Engineer: What surface of the target does this binder cover?

Analyst: A patch of loops and neighbouring strands on an immunoglobulin-like domain-containing protein from Bacteroidaceae, where acidic side chains lie beside aromatic and aliphatic ones. The binder is an 85-residue helical minibinder that meets it mainly through helix 1. All structures and outcomes here are computed predictions, untested by experiment.

Engineer: The target sequence is MRAITFYLFSLSILLMGCTEKTAKDTKNIADADTTVICSSESVLAGFYNLGTTTQMKVIQGHYTPDSKLIFAVVLNPQHFRLSYGYDWTLEKWEKNKWIRPKMKVTEFVYSDELIGPISDFLCLQFPIEHYEIALGRYRILTSVDNDREEIKLSAEFEIK

The starting binder is SEEERERVFRRQLWALLRKAKQAIIYIEDVFAGTKEGQKLLEKLLEIMKEAEELIAKHREFLEDIVESERYKDIKEKVEELKRLY

Modelled complex:
Amino acid sequence: MRAITFYLFSLSILLMGCTEKTAKDTKNIADADTTVICSSESVLAGFYNLGTTTQMKVIQGHYTPDSKLIFAVVLNPQHFRLSYGYDWTLEKWEKNKWIRPKMKVTEFVYSDELIGPISDFLCLQFPIEHYEIALGRYRILTSVDNDREEIKLSAEFEIK
Amino acid sequence: SEEERERVFRRQLWALLRKAKQAIIYIEDVFAGTKEGQKLLEKLLEIMKEAEELIAKHREFLEDIVESERYKDIKEKVEELKRLY
């Protein structure tokens, strides 16, 4: 019950059709359905194995230089109540090293800490539109906190 | 309960440290050497003062965070930025 309620809050912003759990039938069109994949724990469970440790993966999708968001899933097998925020960074692989792309933003706005539900999965959205983006191999670096320790997370993706 | 109070104060400190890290990123990557960077450094120092006050009031719940690599790295970076400005 509670997991469904959390996913419904996520859906209220995005899509009308997410309540029917048709994600398994449409997961081959992941690029068009990335927002749907993040819409509920049951949908995420159709795409990702939980494993045994806290990890992050970029949700498969069609990411281009015009993309505004990167979607990621945090795998939460220990059922931590994870807090997170906007202190993430983006890096691009160039000439055998990771570099930070130039940010496009010109003003600083404080972002509130966010607290995820106690659930198997936590969907995160990273606004890459804040960066100058070209084709290439990238990674997101961030952290989540479980009230005891910082958990450092990273995930790679491509802009094509 | 005491467990709930501990959880609240720990989250408050983690949230302040996260805001501090975000400010550091912007000072270094966006506003380096500008008046905007100096203004953001002033806000960063306010965040750090709030964190130190929270630690002073509730150290019994926060000592492991004070000793953490995250807190120490943020403090070190703040001191570096203070010297640059």

Each candidate is compared with the running best, initially this design. What happens with Lys43 to Leu, in binder helix 2?

Analyst: Predicted affinity holds steady. Lys43 rests against target Tyr110, whereas leucine only grazes target Phe108. Binder Ile47 also leaves Tyr110, but binder Gln22 picks it up and hydrogen bonds to the backbone of target Val109. These changes may offset each other, and the starting design stays.

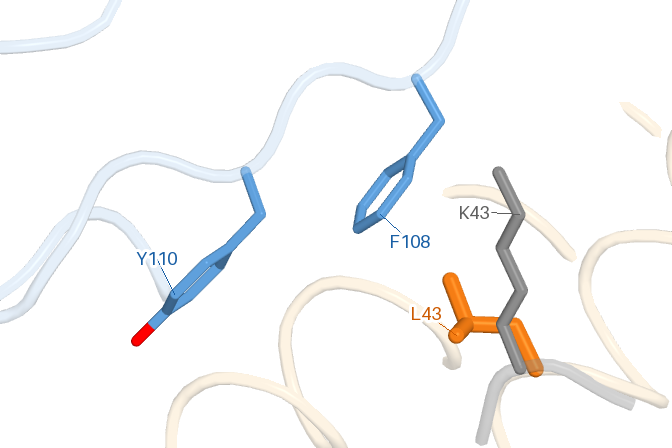
Binder Lys43 to Leu near target Phe108 and Tyr110, with the old side chain gray, the new one orange and target residues blue. Here and below, any dashes link polar atoms that lie close in one sampled model; some don't hold up in repeat predictions, and the text doesn't count them.

Engineer: And Glu36 to Gln, in the same helix?

Analyst: Binding is predicted to stay much the same. Glu36 has no lasting contact with the target, and the neutral glutamine just brushes target Thr106. The substitution is not kept.

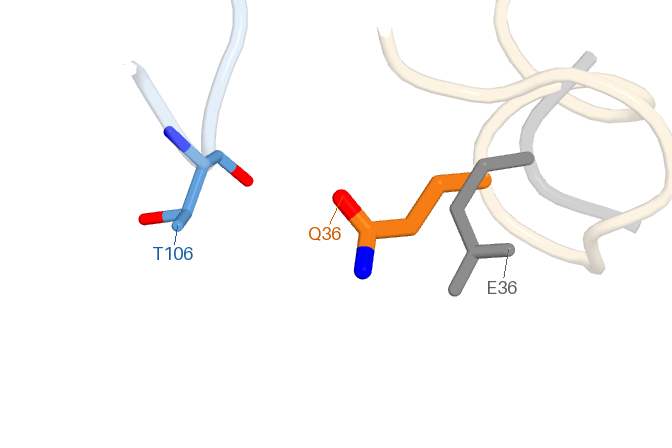
Binder Glu36 to Gln beside target Thr106.

Engineer: What about Leu40 to Glu, also in helix 2?

Analyst: It is predicted to bind about equally well. Leucine's nonpolar contact with target Phe108 gives way to a hydrogen bond from glutamate to target Tyr110. Binder Gln22 also moves from Phe108 toward target Tyr110 and Ser111. This looks like an even trade of packing for polar contacts, and Leu40 remains.

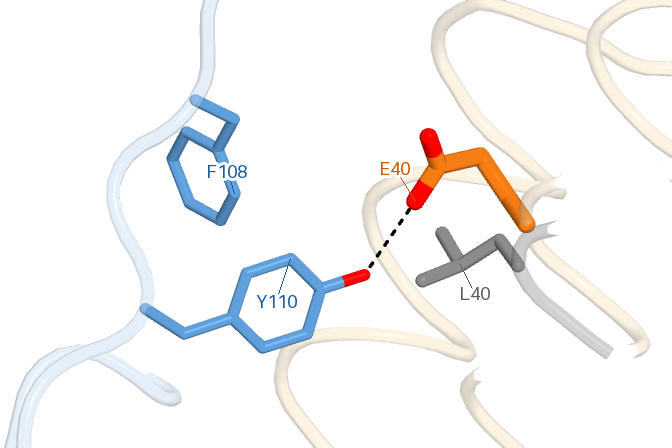
Binder Leu40 to Glu with target Phe108 and Tyr110.

Engineer: How does Arg18 to Asn fare, in the middle of helix 1?

Analyst: Predicted affinity falls sharply. Arg18 forms salt bridges with target Asp87 and Asp145, hydrogen bonds to the backbone of Ser83 and Ser143, and lies against Tyr84 and Gly85. With asparagine, the binder cannot be placed reliably, so its new contacts are unknown. A short, neutral side chain presumably cannot replace arginine's reach and charge. Arg18 stays.

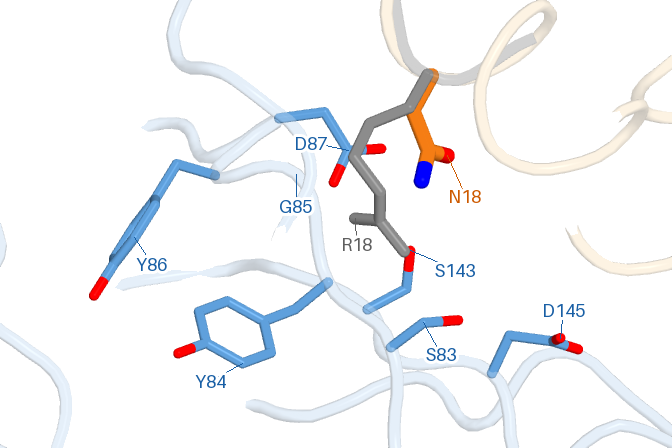
Binder Arg18 to Asn among target Ser83, Tyr84, Asp87, Ser143 and Asp145.

Engineer: What does Trp14 to Phe do, one turn earlier?

Analyst: That is predicted to strengthen binding greatly. Tryptophan sits against target Asp145 and Glu149, and phenylalanine keeps those contacts while adding Asp147 and Arg148. The smaller ring may settle more easily against this loop, enough to outweigh the lost salt bridge between binder Arg70 and target Asp87. This candidate becomes the running best.

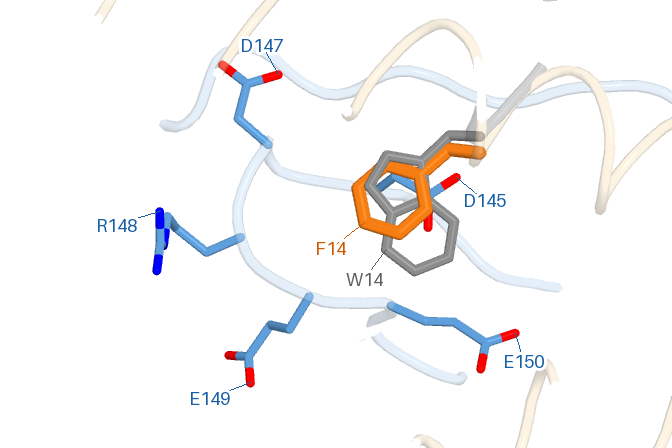
Binder Trp14 to Phe against target Asp145, Asp147, Arg148 and Glu149.

Engineer: With Phe14 in place, what about Lys75 to Met in helix 3?

Analyst: Predicted affinity hardly moves. Neither side chain holds a contact with the target. A salt bridge appears between binder Glu69 and target Lys152, without apparent benefit, and Lys75 is retained.

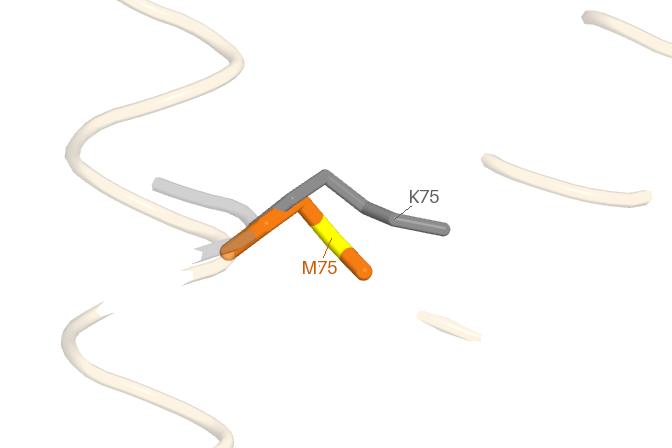
Binder Lys75 to Met, with no target residue close enough to draw.

Engineer: And Arg18 to Val?

Analyst: This candidate is predicted to bind far worse. Valine still touches target Gly85 and Asp87, but the salt bridges to Asp87 and Asp145 and the hydrogen bonds to Ser143 disappear. A small hydrocarbon offers those polar groups no partner, which likely explains the drop. The running best is unchanged.

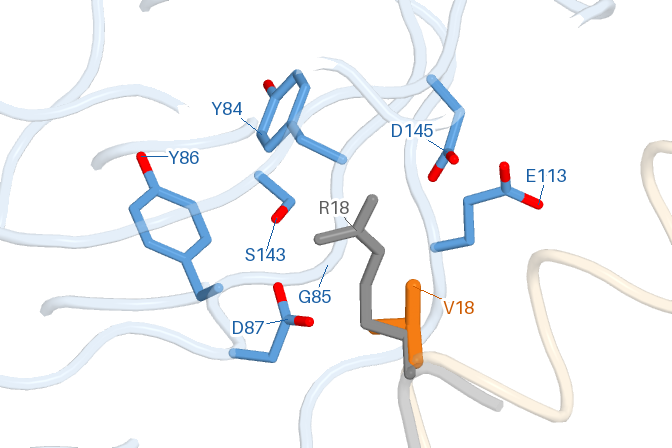
Binder Arg18 to Val near target Gly85, Asp87, Ser143 and Asp145.

Engineer: What comes of Val8 to Ile, early in helix 1?

Analyst: No real change in binding is predicted. Neither residue steadily touches the target, so the extra carbon seems to have nothing to engage there. Val8 stays.

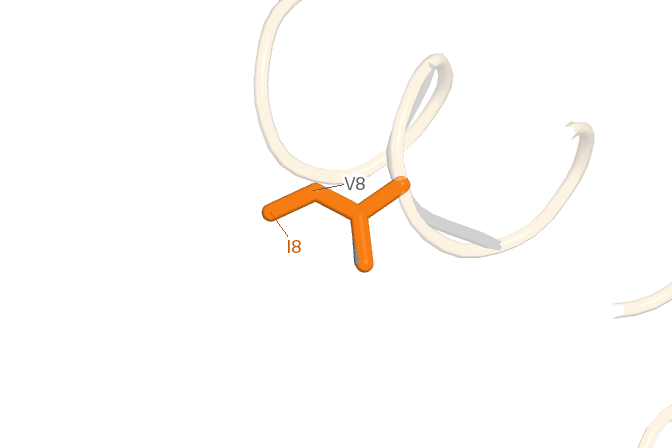
Binder Val8 to Ile, with the old binder laid onto the new pose and no target residue near enough to show.

Engineer: How about Asp73 to Glu, in helix 3?

Analyst: Predicted affinity stays level. The side chain lengthens and keeps its charge, but forms no persistent target contact in either version. It is not carried forward.

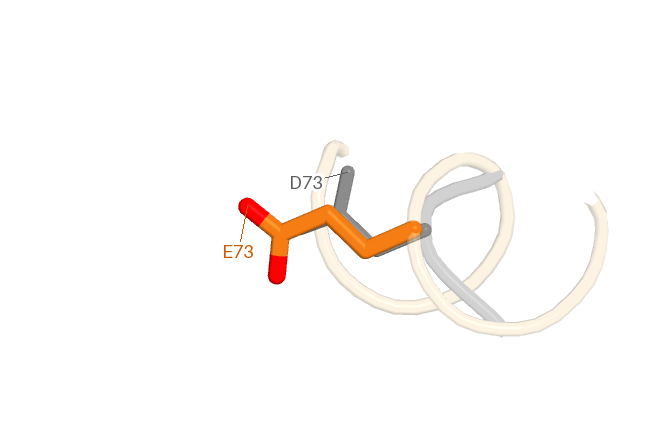
Binder Asp73 to Glu, with no target residue within drawing range.

Engineer: What happens with Arg18 to Ile?

Analyst: It is predicted to weaken binding severely. Isoleucine preserves the packing against target Tyr84, Gly85 and Asp87, yet loses arginine's salt bridges and hydrogen bonds. Taken with asparagine and valine, this suggests that the site needs a long, positively charged hydrogen bond donor. Arg18 remains.

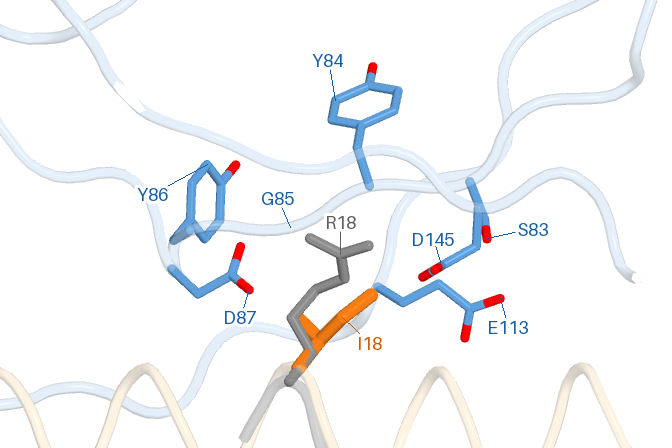
Binder Arg18 to Ile beside target Tyr84, Gly85, Asp87 and Asp145.

Engineer: And Val30 to Gly, near the end of helix 1?

Analyst: Predicted affinity rises. Valine packs against target Met103 and Val105, while glycine only skims Met103. However, binder Asp29 gains a backbone-to-backbone hydrogen bond with Met103, and binder Tyr26 gains a hydrogen bond to target His130. Glycine usually destabilizes a helix, but near the end its small size and flexibility may let the main chains approach. Gly30 joins Phe14 in the running best.

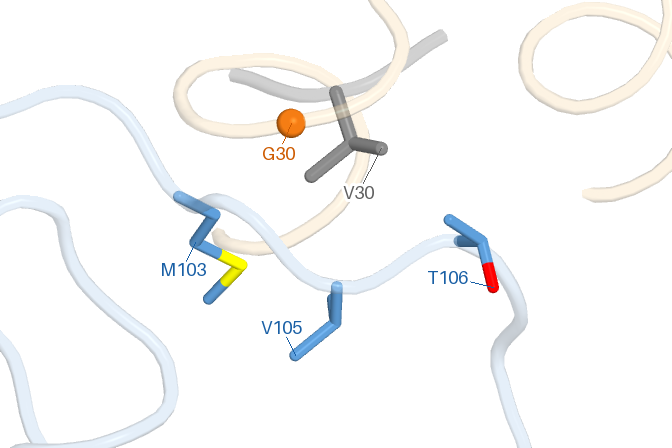
Binder Val30 to Gly near target Met103, Val105 and Thr106.

Engineer: What does Glu36 to Gln do on this new background?

Analyst: It leaves predicted affinity about where it is. Unlike the unengaged glutamate, glutamine now hydrogen bonds to the backbone of target Thr106. Meanwhile binder Arg18 loses hydrogen bonds to target Ser83 and Ser143, which may cancel any gain. Glu36 stays.

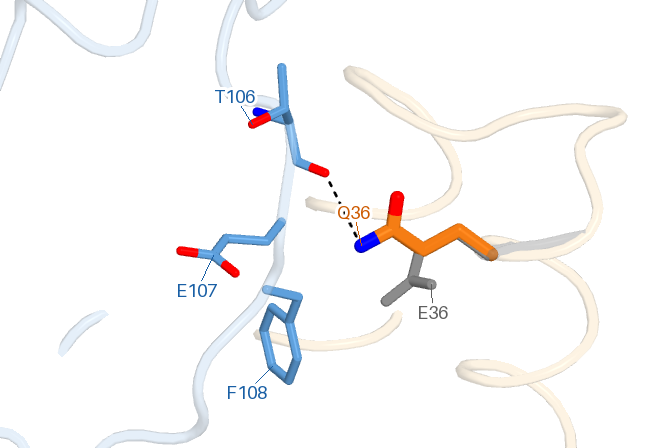
Binder Glu36 to Gln near target Thr106, Glu107 and Phe108, with the old binder laid onto the new pose.

Engineer: How does Gln22 to Lys fare, in helix 1?

Analyst: The candidate is predicted to bind neither better nor worse. Lysine keeps glutamine's packing on target Tyr86, Asp87 and Phe108, and adds hydrogen bonds to Ser111 and the Val109 backbone. Binder Ile25 loses touch with target Thr89. The new bonds may do little more than replace bonds to water, and Gln22 is retained.

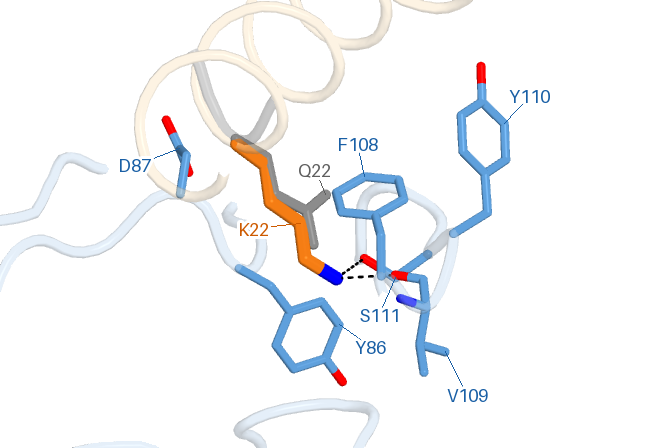
Binder Gln22 to Lys among target Tyr86, Asp87, Phe108, Val109 and Ser111.

Engineer: And its neighbour, Lys21 to Glu?

Analyst: Here predicted affinity falls steeply. Lysine lies against target Asp87, while glutamate brings a negative charge close to both Asp87 and Glu150. Binder Arg18 also loses its hydrogen bonds to target Ser83 and Ser143. Repulsion probably unsettles this whole acidic site, so Lys21 stays.

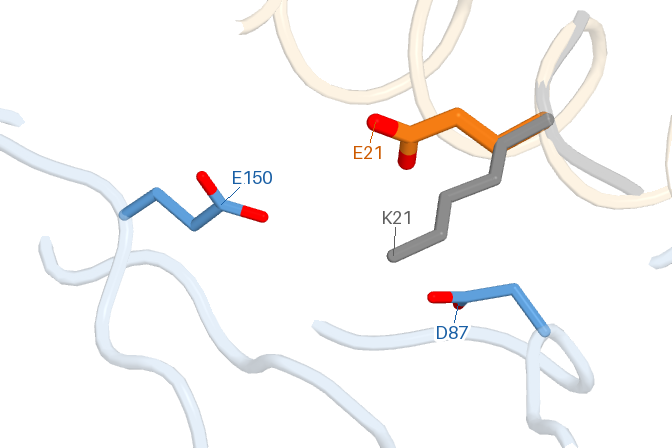
Binder Lys21 to Glu facing target Asp87 and Glu150.

Engineer: What about Glu50 to Lys, in helix 2?

Analyst: Binding is predicted to be essentially unchanged. Neither residue keeps a contact with the target, so this charge reversal probably lies too far from the interface to matter. It is not kept.

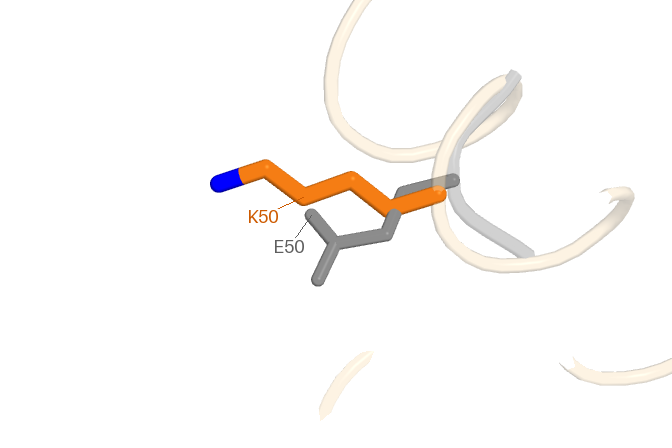
Binder Glu50 to Lys, with no target residue close enough to appear.

Engineer: Which design is best overall?

Analyst: The one carrying Trp14 to Phe and Val30 to Gly. It is predicted to bind far better than the start, with a confidently modelled interface.

Its sequence is SEEERERVFRRQLFALLRKAKQAIIYIEDGFAGTKEGQKLLEKLLEIMKEAEELIAKHREFLEDIVESERYKDIKEKVEELKRLY

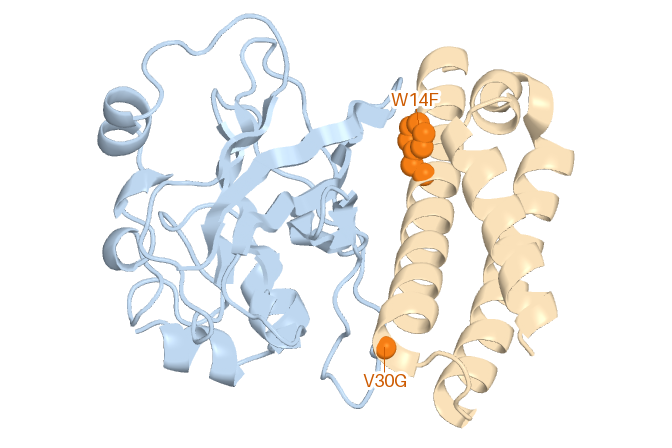
The final complex, with the target pale blue, the binder pale orange and the positions changed from the start as orange spheres.

Engineer: So what does this target want from a binder?

Analyst: The predictions favor positive side chains facing its acidic patch. Binder Arg18 is central, pairing with target Asp87, Glu113 and Asp145 in the final model, with Lys21 alongside. Binder Arg11 and Arg70 add salt bridges, though neither is varied here. They also favor phenylalanine over tryptophan at binder position 14, and glycine over valine at 30, where the neighbouring backbone meets target Met103.

Binder Tyr26, Phe31 and Leu40 cover the more hydrophobic stretch from target Met103 to Tyr110, while positions 22, 40 and 43 tolerate the alternatives tried. Extra hydrogen bonds at 22 or 36 bring no predicted gain, nor do the substitutions away from the interface. Above all, the predictions favor avoiding a shorter, uncharged residue at binder position 18 and a negative charge at 21.